Designing a minibinder against a DUF2288 protein

The target is a DUF2288 domain-containing protein from Myxococcota: MRETLLASMGPIEFSDIRAHLARGAVILVDPSLDLLEVGEAVARDDKARVGTWIEKGLIGKPTLEQIEAWSKIEGPAWTSLVVQPFVLIREGVTSNEPS

We start from this 84-residue minibinder: SMKEKVKKTLKEVFKKYAPGNKKALVRNLSAQMQIEDEKRLELALDLFLAYVDDAAKNGEDMDQVLDDLVEFLVSTFGVKDINN

Modelled complex:
Amino acid sequence: MRETLLASMGPIEFSDIRAHLARGAVILVDPSLDLLEVGEAVARDDKARVGTWIEKGLIGKPTLEQIEAWSKIEGPAWTSLVVQPFVLIREGVTSNEPS
Amino acid sequence: SMKEKVKKTLKEVFKKYAPGNKKALVRNLSAQMQIEDEKRLELALDLFLAYVDDAAKNGEDMDQVLDDLVEFLVSTFGVKDINN
Repeated sequence: MRETLLASMGPIEFSDIRAHLARGAVILVDPSLDLLEVGEAVARDDKARVGTWIEKGLIGKPTLEQIEAWSKIEGPAWTSLVVQPFVLIREGVTSNEPS
Repeated sequence: SMKEKVKKTLKEVFKKYAPGNKKALVRNLSAQMQIEDEKRLELALDLFLAYVDDAAKNGEDMDQVLDDLVEFLVSTFGVKDINN
């Protein structure tokens, strides 16, 4: 599971996030969280962990205000991780994997 | 139902105006759906048109794409029945 999720992780630009937003598939993940850890919890349907992150405001749907701000940013400024049917999005292109 | 009326309105507006004419689309949808925030509606249409392009490339069902847009508009703007 972790290896499959990691293989889907990569930089993404706003033009490619748009379709996912329209589908309602985007989960915005706070930069303080490990994107892969969140992805594993979502894939396992770990309601307790996911619920805790939602309560703390650390994951959730992006607001229209956030999406508008994103629309003004060019280039691959986000990291995506696919956990079907969701696409997890975190600001920044820095890999979570230690080298 | 509300979603069916919104879908009908979208189909009628898209028949009159090309997808690339966002200003006309925004103006007409804003008036017919009573959405005051035209800037946010324009953003929503930008997302939708990207979805249409992606769906066409992947051979997805365009009716499903339209249903997703209807859901997005209803949930995001609280669209009311305005089809007079």

The site is mostly helical and draws on two stretches of the target. One offers R18 and R23, with nonpolar A19, L21 and A22 between them, and the other includes L64, I67 and E68. The binder meets them mainly with helix 3, helped by a loop and helix 4. All structures and outcomes here are computed predictions, plausible but untested by experiment. Each round mutates the best design so far, which we call the baseline.

Q: Compared with the baseline, does the T76Q version have improved predicted binding?

A: No, predicted binding declines sharply. The binder's T76, on helix 4, rests against the target's L64, and with glutamine there the binder has no reliable placement. A short, branched side chain may suit this nonpolar neighbour better than a long, flexible amide. We keep the starting design.

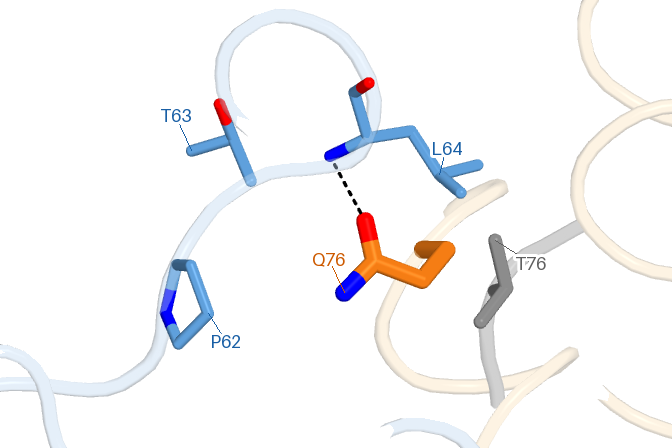
T76Q beside the target's P62, T63 and L64, with the old side chain gray, the new one orange and target residues blue. Only one of the repeated predictions is pictured each time, with dashes for its possible hydrogen bonds; the text counts only contacts that most of the models share.

Q: How would you rate K39R with R40V as a modification to binding?

A: Very harmful, by prediction. On the binder's helix 3, K39 has no lasting contact, while R40 lies against the target's L64. The variant finds no convincing fit. Valine may be too short to replace arginine's long stem, but this round cannot separate the two mutations, and both are dropped.

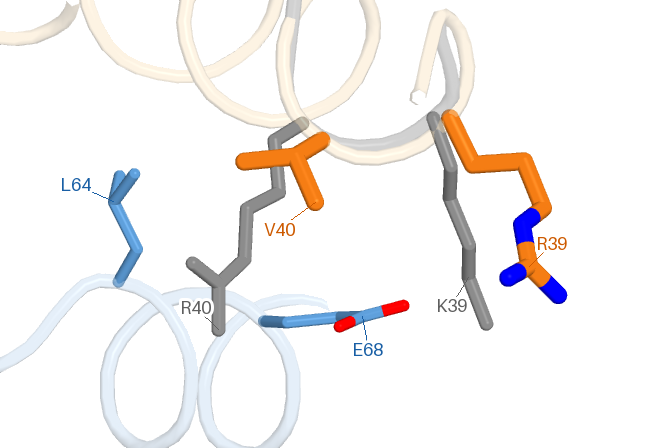
K39R and R40V, laid onto the earlier design's pose, with the target's L64 and E68.

Q: Should Y51R be considered a gain-of-binding variant?

A: No, it is predicted to lose a great deal. The binder's Y51, on helix 3, covers the target's A19, A22 and R23, whereas the arginine version has no dependable position. The likely cost is losing a broad ring over the alanines while bringing positive charge near a target arginine. Tyrosine stays.

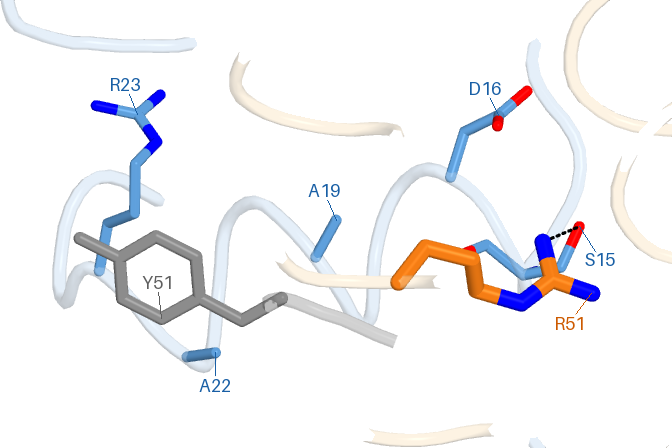
Y51R with the target's S15, D16, A19, A22 and R23.

Q: True or false: Y51R and T76Q together would boost the binder's affinity.

A: False; modelled affinity goes down. This pair does settle on the target, in an altered arrangement. The binder's R51 touches the target's A22 and hydrogen-bonds to its backbone, but lacks tyrosine's contacts with A19 and R23. The binder's Q76 still meets the target's L64 and hydrogen-bonds to the backbone of P62 and L64.

Elsewhere, the binder's A44 and F48 gain the target's L64 and A22 respectively, and its D46 adds a backbone hydrogen bond with the target's R18. Meanwhile the binder's L43, A50 and D54 lose their packing against the target's I67, R18 and A19. The gains apparently do not repay the losses, and the baseline stands.

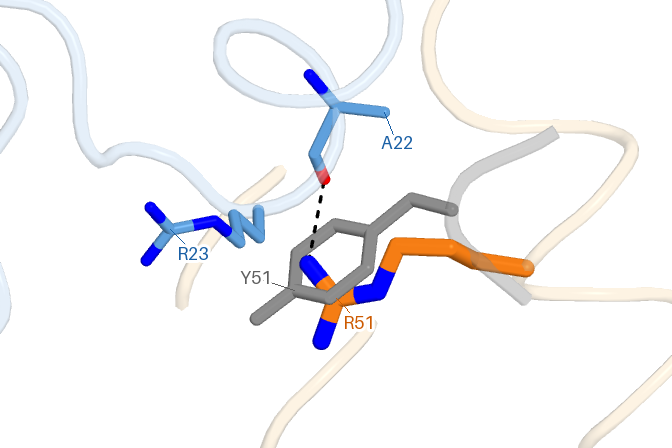
Y51R, with the old binder laid onto the new pose, beside the target's A22 and R23.

Q: Does the variant with Y51R and D67E retain less affinity than the baseline?

A: Yes, it is expected to retain far less. The binder's D67, on helix 4, has no stable target partner, and the variant yields no trustworthy complex. Removing tyrosine from the target's A19, A22 and R23 may be explanation enough, since Y51R alone fares similarly. Neither mutation is kept.

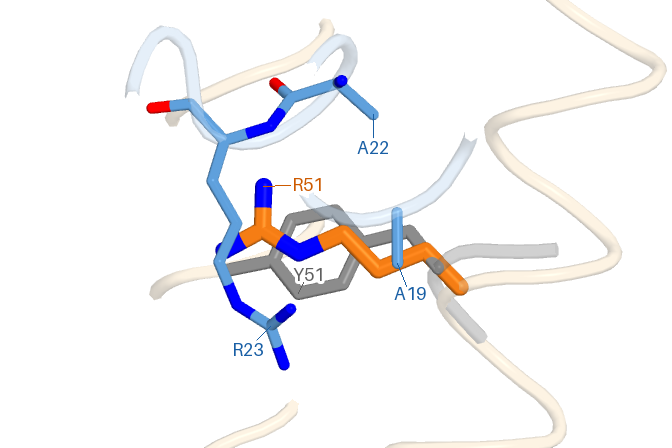
Y51R, laid onto the earlier design's pose, with the target's A19, A22 and R23.

Q: With D46E and A50M, does the binder become less sticky toward the target?

A: Yes, much less sticky in the prediction. Both helix 3 residues engage the target's R18, D46 through a salt bridge and A50 through packing. With both lengthened, no clear binding arrangement emerges. Glutamate keeps the charge, so altered reach or crowding by methionine is plausible, though we cannot say which. We discard both.

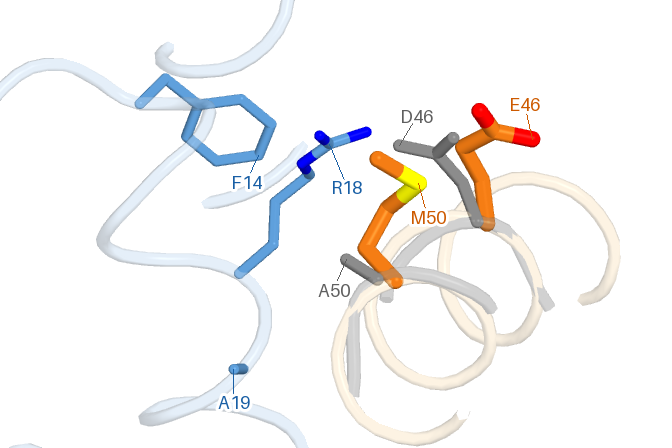
D46E and A50M, laid onto the earlier design's pose, with the target's F14, R18 and A19.

Q: Could you tell me whether L43G with F72V improves binding over the baseline?

A: No, computed binding falls steeply. The binder's L43, on helix 3, nestles against the target's I67 and E68, while its F72, on helix 4, only grazes the target's L21 and A22. The variant cannot be placed with confidence. Both mutations remove nonpolar surface, and glycine can also loosen a helix, so either could be responsible. The baseline is unchanged.

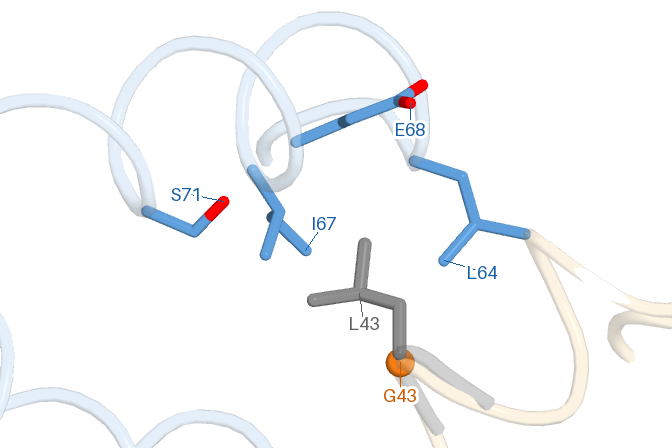
L43G, laid onto the earlier design's pose, with the target's L64, I67, E68 and S71.

Q: How does D54N rate as a change to binding?

A: Most likely very harmful, the prediction says. The binder's D54, on helix 3, touches the target's A19 and forms a salt bridge with its R23. With asparagine, the docking becomes uncertain. Because asparagine is nearly the same size but neutral, we can infer that the charge matters. Aspartate stays.

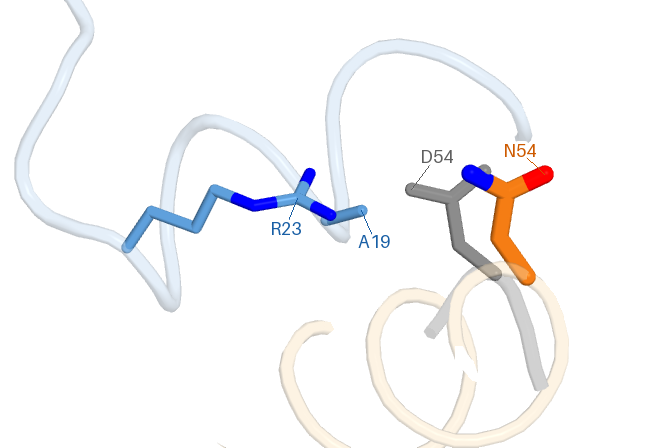
D54N, laid onto the earlier design's pose, with the target's A19 and R23.

Q: Does E12K with Y51R count as a gain-of-binding variant?

A: No, it shows a large predicted loss. The binder's E12, on helix 1, makes no regular contact, and its Y51 again gives up the ring that covers the target's A19, A22 and R23. No settled complex appears, so the charge reversal offers no evident rescue. Both mutations are set aside.

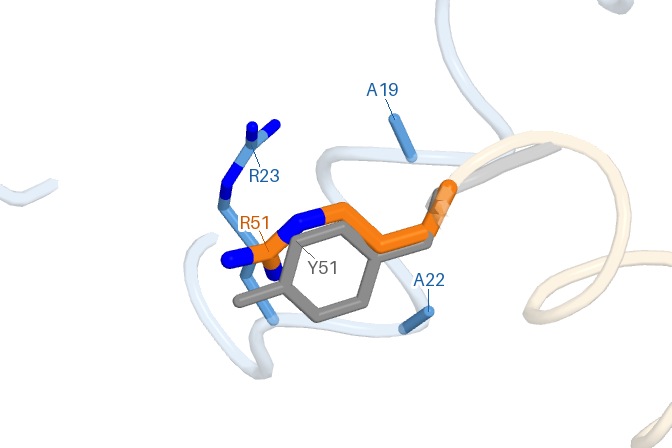
Y51R, laid onto the earlier design's pose, near the target's A19, A22 and R23.

Q: True or false: S30D would raise the binder's affinity.

A: True, predicted affinity goes up. Neither serine nor aspartate at this helix 2 position keeps a contact with the target. Elsewhere, the binder's R40 gains packing against the target's E68, and its F72 against the target's A22. The effect seems indirect, and the contacts do not show how it arises. S30D joins the baseline.

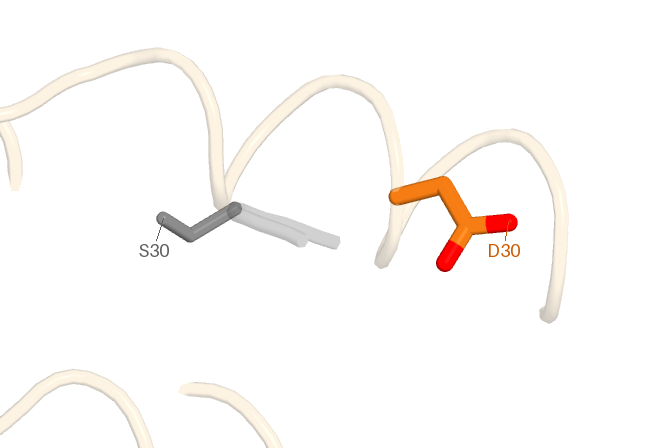
S30D, with the old binder laid onto the new pose and no target residue close enough to draw.

Q: On this new baseline, does the T76Q variant retain less affinity?

A: Yes, far less by computation. Here the binder's T76 hydrogen-bonds to the target's K61 as well as touching its L64, and glutamine again leaves the binder without a clear seat. Threonine's hydroxyl and methyl groups may serve both partners at a distance glutamine matches poorly. We keep threonine.

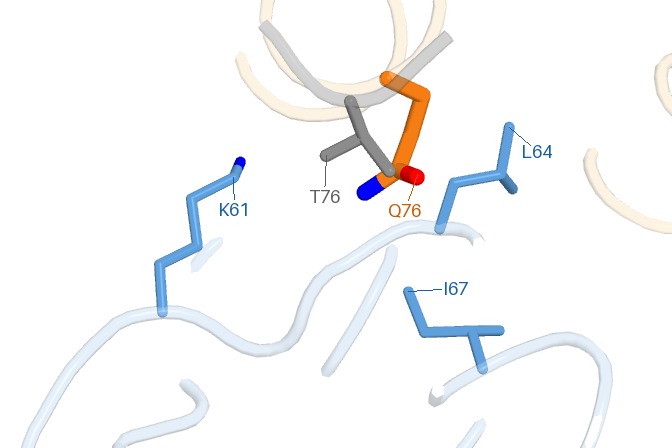
T76Q, laid onto the earlier design's pose, with the target's K61, L64 and I67.

Q: Tell me, if you can: does D67E make the binder less sticky?

A: Yes, it is modelled as less sticky. The mutation lengthens an acidic side chain on helix 4 without changing its charge. Neither version steadily touches the target, so the contacts leave the decline unexplained. The baseline holds.

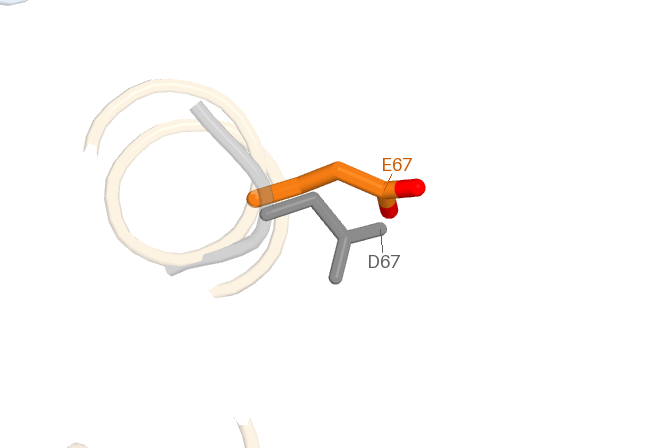
D67E, with no target residue close enough to draw.

Q: Against the baseline carrying S30D, does adding Y51R improve binding?

A: No, expected binding drops heavily. The binder's Y51 still spans the target's A19, A22 and R23, and arginine again gives no credible fit. The apparent preference for an uncharged ring survives the change of background, and tyrosine remains.

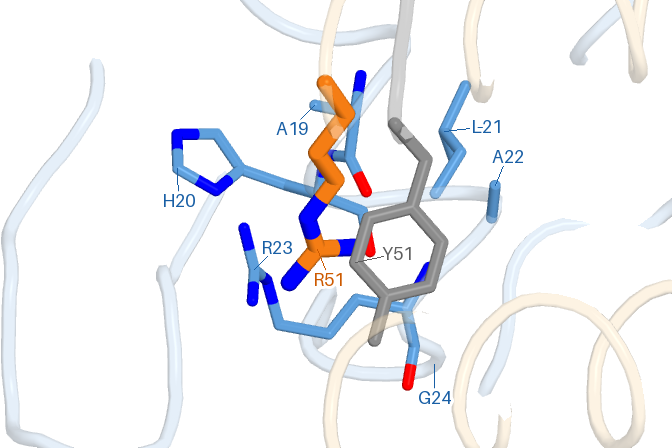
Y51R, laid onto the earlier design's pose, with the target's A19 through G24.

Q: How would you rate V26E with E71K?

A: Strongly beneficial, by prediction. Binder positions 26, on helix 2, and 71, on helix 4, have no persistent target contact before or after. The binder's Y51 even loses its packing with the target's A19, as its T76 does with the target's L64, so contacts do not explain the gain. The new charges might favor the binder's fold or its longer-range attraction to the target, but neither mutation can take the credit alone. Both join the baseline.

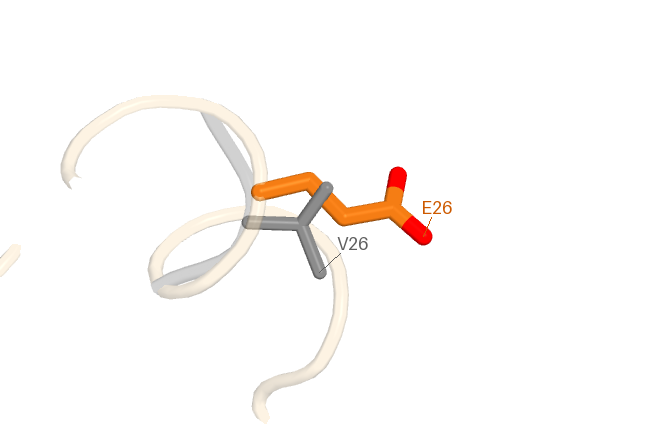
V26E, with no target residue close enough to draw.

Q: Should we call L47A a gain-of-binding variant?

A: No, the computed loss is large. The binder's L47, on helix 3, leans on the target's R18, and the alanine version has no well-defined place on the target. Alanine suits helices, so the likelier cause is lost nonpolar bulk against the arginine's stem. Leucine stays.

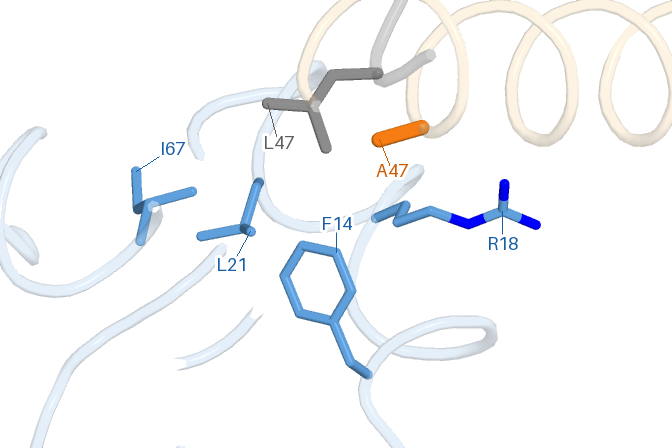
L47A, laid onto the earlier design's pose, with the target's F14, R18, L21 and I67.

Q: True or false: Y51R with T76Q would boost the present baseline's affinity.

A: False; predicted affinity goes far down. In the baseline, the binder's Y51 lies against the target's A22 and R23, and its T76 hydrogen-bonds to the target's K61. This time the pair finds no reliable arrangement, which suggests that its earlier fit depends on the surrounding sequence. Neither mutation is kept.

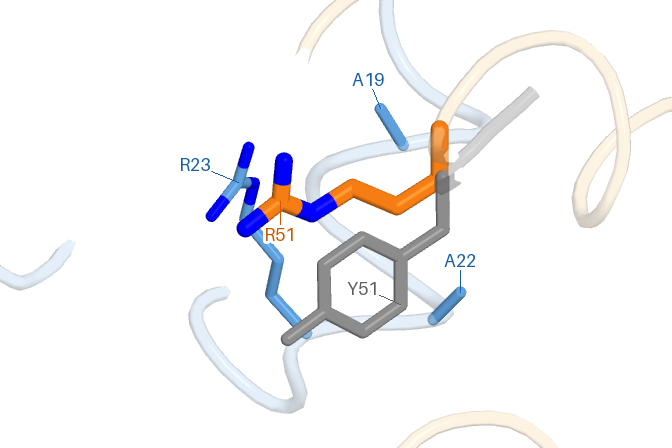
Y51R, laid onto the earlier design's pose, beside the target's A19, A22 and R23.

The best design carries V26E, S30D and E71K, with a confidently modelled interface and far better predicted binding than the start: SMKEKVKKTLKEVFKKYAPGNKKALERNLDAQMQIEDEKRLELALDLFLAYVDDAAKNGEDMDQVLDDLVKFLVSTFGVKDINN

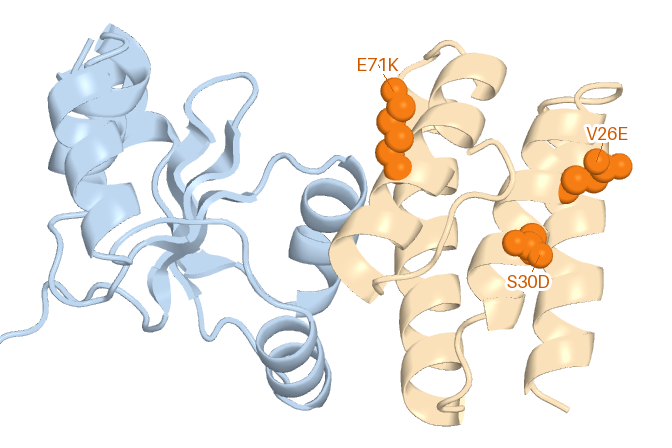
The final complex, with the target pale blue, the binder pale orange and the side chains changed by V26E, S30D and E71K as orange spheres.

So what does this target want? The predictions favor acidic partners for its arginines, with close packing alongside. The target's R18 takes a salt bridge from the binder's D46, flanked by bulky L47 and small A50. The target's R23 pairs with the binder's D54 and E60. Aromatic rings cover the nonpolar patch between, with the binder's Y51 over the target's A22 and R23, and its F72 over the target's L21 and A22.

Across the site, the binder's nonpolar L43 meets the target's F14, I67 and E68, and its F77 meets the target's L64. The binder's long, positive R40 lies along that leucine and forms salt bridges with the target's E65 and E68, while its compact T76 hydrogen-bonds to the target's K61.

In the binder, the predictions argue against arginine at 51, glutamine at 76, neutralizing D54, shortening L47 and, away from the interface, glutamate at 67. Shrinking R40, L43 or F72 and enlarging D46 or A50 also look risky, though that evidence comes only from paired mutations. What they favor is keeping the contact residues intact, with aspartate at 30 and the pair E26 and K71 outside the interface.